Editing a nanobody against a TadG-like domain protein

The target is the Flp pilus-assembly TadG-like N-terminal domain-containing protein from Candidatus Aquiluna sp. IMCC13023.

Target sequence: MLLLSAVSIATSLALERTRLQVVADLGSLTAADTLRGLISGIPCENAELIAVSNGSFLDSCRIVGSDASVELTKHSGFVELFAFSDAGSPTD

Starting nanobody, numbered sequentially along the chain: QVQLQESGGGLEQPGGSLRLSCATSGVGFKLGSAGWYRQAPGKQRELVATFDVLGRTDYADFVEGRFTISRDNAKNTVYLQMNGLRPEDTAVYYCHARIYFLLTDSIDKYWGQGTQVTVSS

The two are predicted to dock like this:
């Protein structure tokens, strides 16, 4: 009983962390695509909408050259999850 | 440069009210998601209330409907209306905000200096 509950909790947290990482990757890619003009809008504003729309917060967003970097956080009970992602445009 | 300036703390009686303000100074930015934390002596800092850029709010369970977070986008100011104050609400209250810098197209998270709220027993 307790062992099965602990495994279920650990599985749920791992899934939430994976989902947060996917959101972070989408955020950085969206910012990079916006920078390239493939998506309309402003790179870090688009990344913020991605983060918030998926139940997280965008704590940091940076545009350096052709690269976009984001840091996201999400509160899950008393645990705080975070993810980082960095995406760049092709160099050619 | 961006600074978060908290105000509105002070001494109150049980059952009283206070309105905390967190003003941002500077130009060329927008207020993003923000919130309030508190820390009593010898205790961990804990989340009190948040809002996001979609207008959604969230509150810690201990708030029990007594506090309300709000914002004034024209003034870049976040508020915490605190009603029904209790001695256990005594703490330093910190605002935090994510600031969007328009010129550099960047976002960062900032903390205020804190404002003391004391509720006498």

All structures and outcomes here are computed, and none is measured in an experiment.

1. Q: The nanobody's CDR3 residue Ile107 packs against target Cys44, Glu48, Leu58 and Cys61, and its backbone hydrogen-bonds to Cys61 and Arg62. What does alanine in place of Ile107 do? A: The mutant ranks better and becomes the running best. Alanine reaches only Cys44, but binder Lys30 gains packing on target Ile42 and Glu45, and binder Val53 on target Leu49, while some other contacts lapse. The smaller side chain may let the nanobody settle differently.

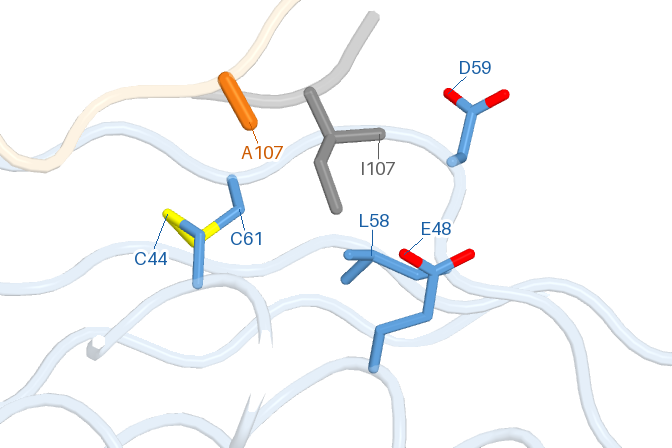
Alanine in place of Ile107 near target Cys44, Glu48, Leu58 and Cys61, with the old side chain gray, the new one orange and target residues blue. Here and below, any dashes link polar atoms that lie close in one sampled model; the text goes by what most predictions agree on, which may be fewer bonds.

2. Q: Tyr100 in CDR3 lies against target Ile42, Cys44 and Glu45 and hydrogen-bonds to Glu48. How does arginine in place of Tyr100 fare? A: It ranks far worse, and no reliable binding arrangement emerges. Despite the nearby glutamates, a positive charge apparently cannot make up for the ring's contacts in this design.

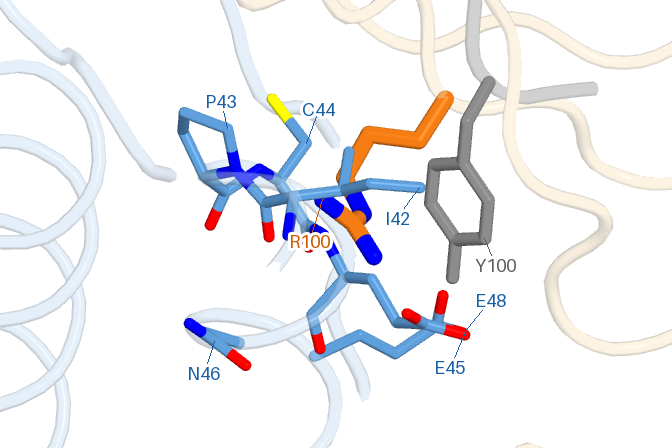
Arginine in place of Tyr100, laid onto the earlier pose near target Ile42, Cys44, Glu45 and Glu48.

3. Q: Leu103 in CDR3 has no lasting contact with the target. What about aspartate in place of Leu103? A: Predicted binding is stronger, and the edit is carried forward. Aspartate makes no lasting contact either, so the interface offers no explanation, though a polar group might suit an exposed loop position.

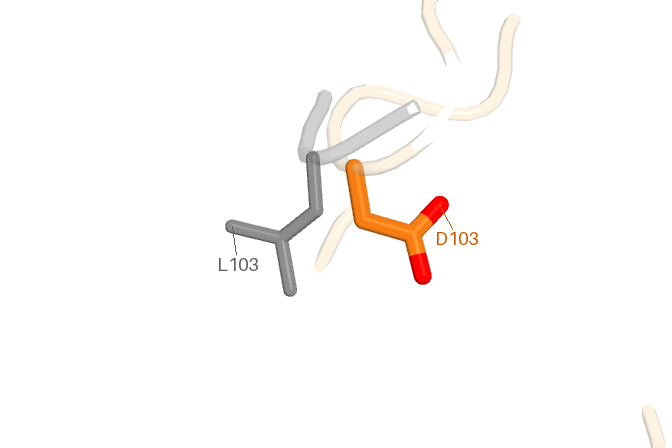
Aspartate in place of Leu103, with no target residue close enough to draw.

4. Q: Binder Ala107 now touches target Cys44 and shares a backbone hydrogen bond with Cys61. What follows from isoleucine in place of Ala107? A: The mutant is a poorer predicted binder. Isoleucine adds packing on target Glu48, Leu58 and Cys61, but the nanobody shifts. It gains contacts with target Phe57 and His75, while binder Ser33 and Arg98 lose their bonds to target Glu48, which may outweigh the gains.

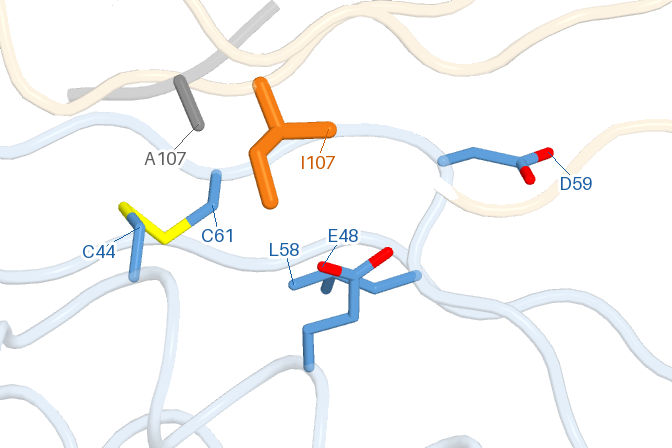
Isoleucine in place of Ala107 near target Cys44, Glu48, Leu58 and Cys61.

5. Q: Binder Tyr100 still contacts target Ile42, Cys44, Glu45 and Glu48. With Asp103 present, what does arginine in place of Tyr100 do? A: It ranks far worse, again without a dependable pose. The arrangement adopted with Ala107 seems to rely on the tyrosine.

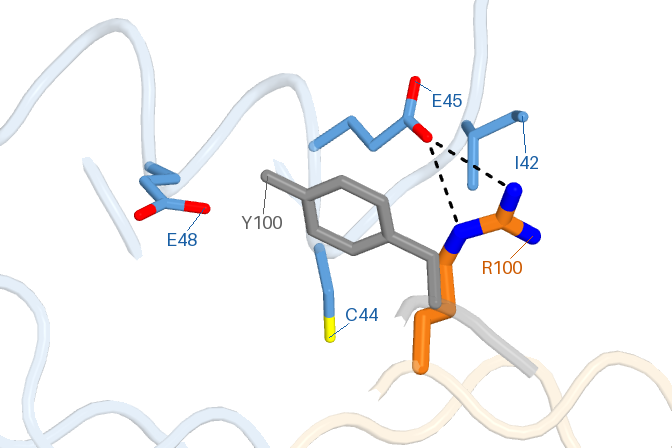
Arginine in place of Tyr100 near target Ile42, Cys44, Glu45 and Glu48.

6. Q: Ser106 in CDR3 hydrogen-bonds to the backbone of target Ile63. How does alanine in place of Ser106 compare? A: Predicted binding is weaker. Alanine only grazes target Cys44, Cys61 and Arg62, and losing the hydroxyl probably costs the bond to the strand.

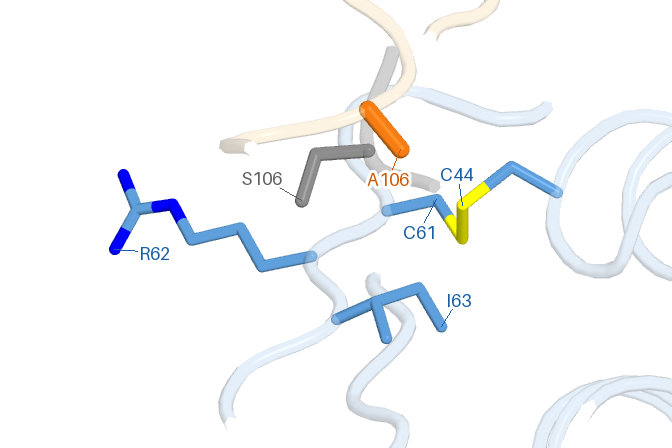
Alanine in place of Ser106 near target Cys44, Cys61, Arg62 and Ile63.

7. Q: Asp52 in CDR2 just brushes target Val52. What happens with phenylalanine in place of Asp52? A: The mutant ranks far worse, and the complex cannot be modelled with confidence. A light contact need not mean spare room: the ring may crowd the target helix or distort CDR2.

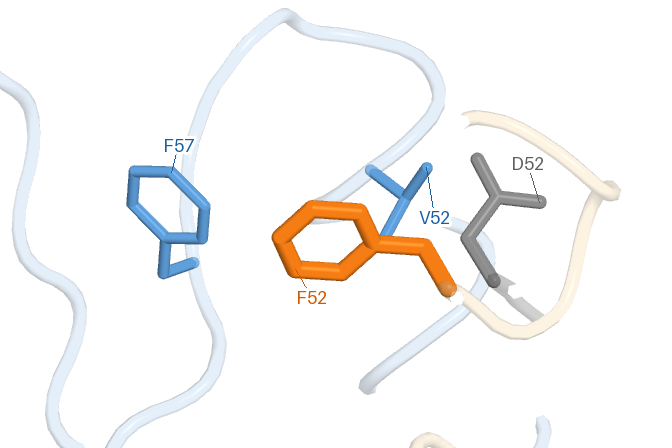
Phenylalanine in place of binder Asp52 near target Val52 and Phe57.

8. Q: Arg98 in CDR3 packs on target Glu48 and Leu58, forms a salt bridge with Glu48 and hydrogen-bonds to the Leu58 backbone. What is the effect of lysine in place of Arg98? A: Predicted binding is much weaker. Lysine keeps the salt bridge but loses Leu58. Arginine's broad, branched tip can engage helix and strand together, which a single amino group apparently cannot.

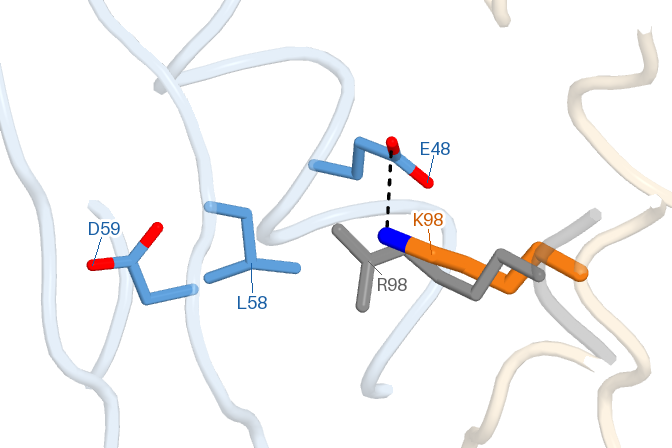
Lysine in place of Arg98 near target Glu48, Leu58 and Asp59.

9. Q: Leu54 in CDR2 rests on Leu49 and Val52 of the target helix. How does isoleucine in place of Leu54 rank? A: About the same, so the running best keeps leucine. Isoleucine holds on to Val52 alone, suggesting that this residue's contact with Leu49 matters little.

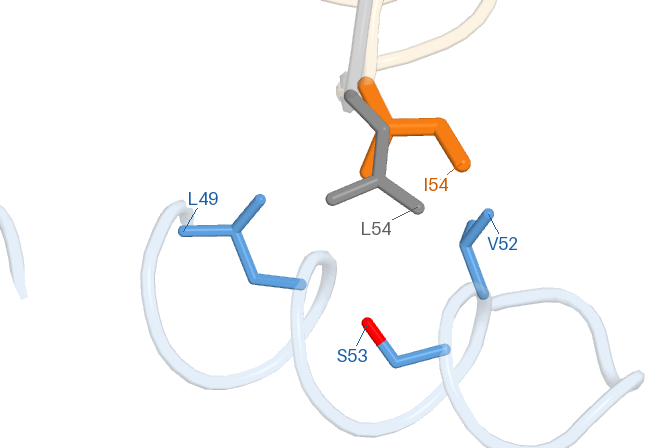
Isoleucine in place of Leu54 near target Leu49, Val52 and Ser53.

10. Q: Ala34 in CDR1 makes no lasting target contact, Tyr100 meets target Ile42, Cys44, Glu45 and Glu48, and Ala107 meets target Cys44 and Cys61. What comes of serine in place of Ala34, arginine in place of Tyr100 and isoleucine in place of Ala107? A: This mutant is a better predicted binder, and all three edits enter the running best. Ser34 stays off the target, and Arg100 forms a salt bridge with target Glu45. Ile107 packs on target Cys44, Glu48, Leu58 and Cys61, with backbone bonds to Cys61 and Arg62. The nanobody also gains contacts with target Phe57 and His75, while losing those with Leu49 and the bond from its Ser33 to target Glu48. Arg100 and Ile107 each ranked worse alone, so they may suit a shared pose, but no edit can be singled out and Ser34 may contribute.

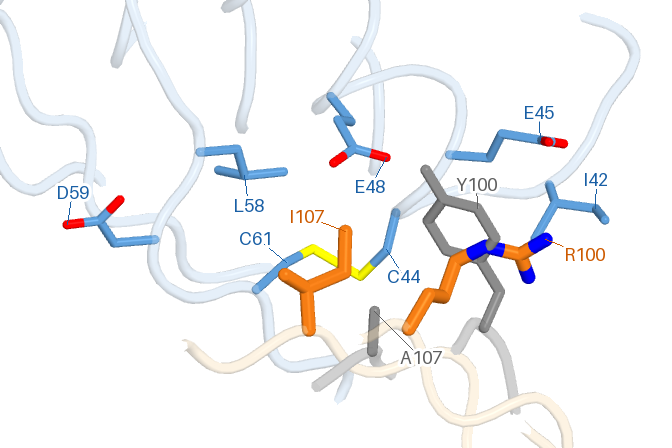
Isoleucine in place of Ala107 and arginine in place of Tyr100 near target Cys44, Glu45, Glu48, Leu58 and Cys61.

11. Q: Ser33 in CDR1 sits against target Phe57. What does asparagine in place of Ser33 do? A: It ranks far worse. Asparagine still touches Phe57, so the contacts leave the drop unexplained; the larger amide may fit poorly there.

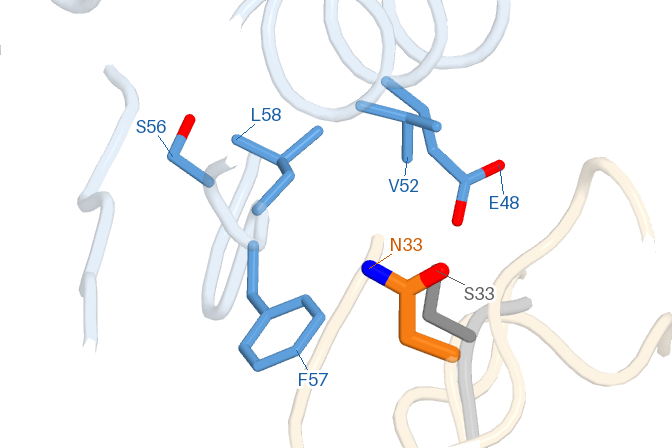
Asparagine in place of Ser33 near target Glu48, Val52 and Phe57.

12. Q: Asp105 in CDR3 packs on target Ile42 and Cys44 and hydrogen-bonds to the Cys44 backbone. How does tyrosine in place of Asp105 fare? A: Predicted binding is weaker. Tyrosine retains only Ile42, binder Arg100 switches from target Glu45 to Glu48, and binder Ile107 loses its packing on target Cys61. A short carboxylate likely suits the exposed backbone at the start of the helix better than a ring does.

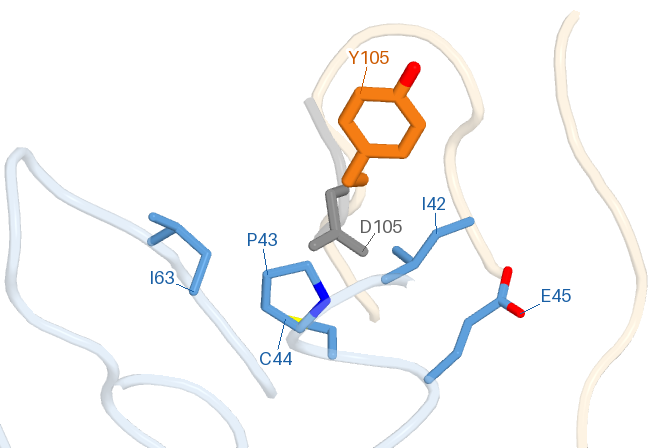
Tyrosine in place of Asp105 near target Ile42, Pro43, Cys44 and Glu45.

13. Q: Binder Asp52 and Leu54 touch target Val52, and binder Ile107 spans target Cys44, Glu48, Leu58 and Cys61. What about glutamate in place of Asp52, isoleucine in place of Leu54 and serine in place of Ile107? A: The mutant ranks far worse, with no credible docking. Ile54 was neutral earlier, so the longer acid or the lost packing at 107 is more suspect, though neither is isolated.

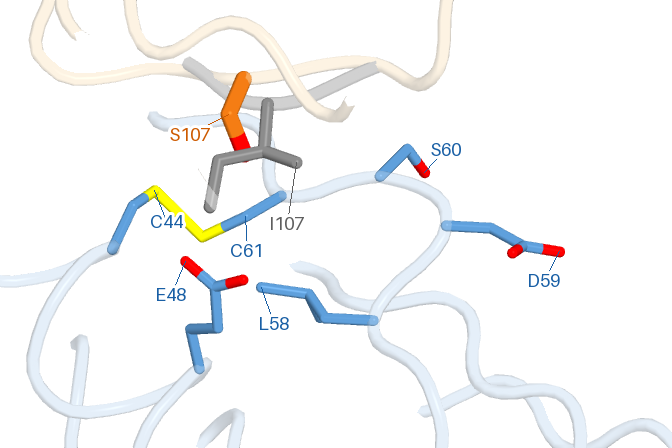
Serine in place of Ile107 near target Cys44, Glu48, Leu58 and Cys61.

14. Q: Gly32 in CDR1 grazes target Glu48, binder Leu54 touches target Val52, and binder Arg100 pairs with target Glu45. What results from phenylalanine in place of Gly32, arginine in place of Leu54 and lysine in place of Arg100? A: It is a much poorer predicted binder, and its placement is uncertain. Added bulk at 32, charge against a hydrophobic valine or altered reach at 100 could each be responsible.

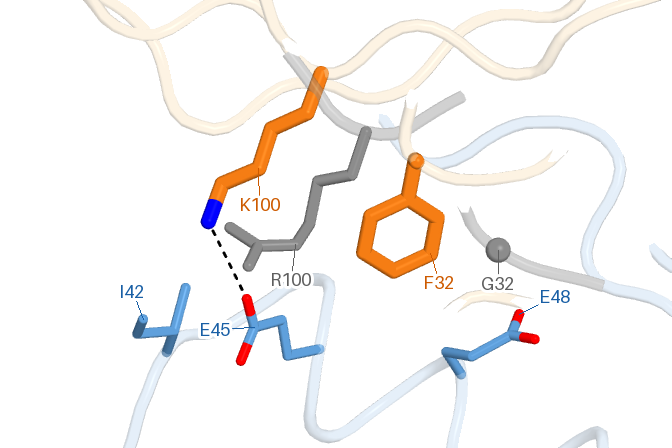
Lysine in place of Arg100 and phenylalanine in place of Gly32 near target Ile42, Glu45 and Glu48.

15. Q: In CDR3, Arg100 pairs with target Glu45, Asp105 bonds to target Cys44, and Ile107 lies between the target's helix and strand. How do histidine in place of Arg100, serine in place of Asp105 and tryptophan in place of Ile107 compare? A: Together they rank far worse and yield no trustworthy pose. Histidine is mostly uncharged, serine lacks the carboxylate and tryptophan may be too large, but their effects cannot be separated.

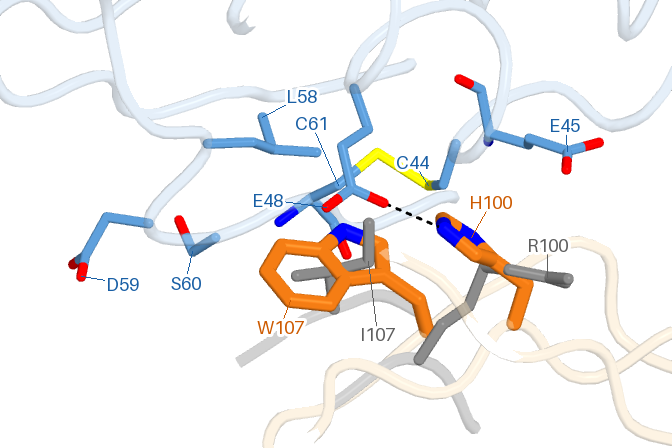
Tryptophan in place of Ile107 and histidine in place of Arg100 near target Cys44, Glu45, Glu48 and Leu58.

16. Q: Binder Ser34 and CDR2 residue Asp58 make no lasting target contact, and binder Ser106 now only skims target Cys44, Cys61 and Arg62. What happens with alanine in place of Ser34, lysine in place of Asp58 and proline in place of Ser106? A: Predicted binding is far weaker. The contacts at these positions are unchanged and give no reason. Proline might strain the backbone beside Ile107, but either other edit could matter too.

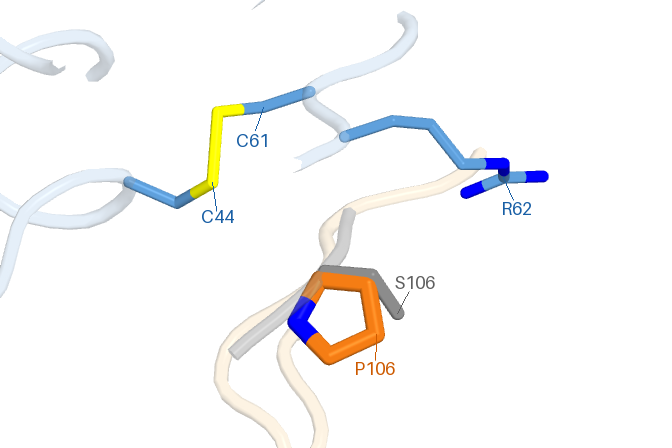
Proline in place of Ser106 near target Cys44, Cys61 and Arg62.

The best design overall is mutant 10, which ranks far better than the start and has a confidently predicted interface. It differs from the start by Ser34, Arg100 and Asp103, with Ile107 restored.

Final sequence: QVQLQESGGGLEQPGGSLRLSCATSGVGFKLGSSGWYRQAPGKQRELVATFDVLGRTDYADFVEGRFTISRDNAKNTVYLQMNGLRPEDTAVYYCHARIRFLDTDSIDKYWGQGTQVTVSS

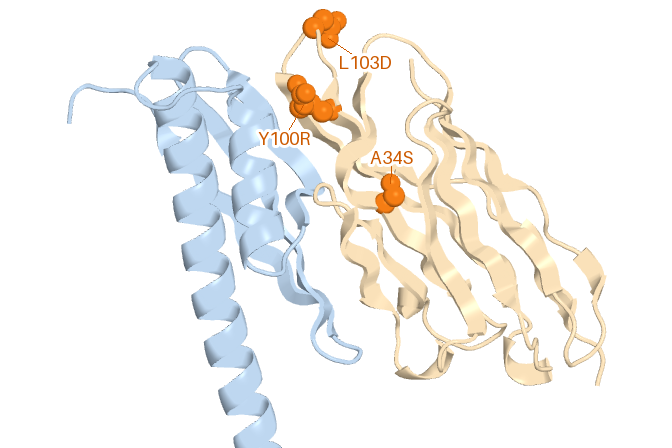
The final complex, with the target pale blue, the binder pale orange and side chains that differ from the start as orange spheres.

Against this target, the predictions favor a CDR3 that bridges the helix and the neighboring strand. In the final design, binder Arg98 and Lys109 pair with target Asp59, Arg100 with target Glu45, and Asp108 with target Arg62. Binder Asp105 bonds to the backbone of target Cys44, while Ile107 supplies branched hydrophobic packing and, with Lys109, backbone bonds to the strand. Positions 100 and 107 are best chosen together: tyrosine is favored with alanine, whereas arginine ranks well only alongside isoleucine and Ser34.

Elsewhere on the binder, the predictions favor a small Ser33 against target Phe57, Asp52 and aliphatic residues at 53 and 54 around target Val52, serine at 106 and aspartate at 103. Framework Tyr37 and Leu47 rest on target His75, though neither is varied. They disfavor aromatic rings at binder positions 52 and 105, asparagine at 33, lysine at 98, alanine at 106, and arginine at 100 while 107 is alanine.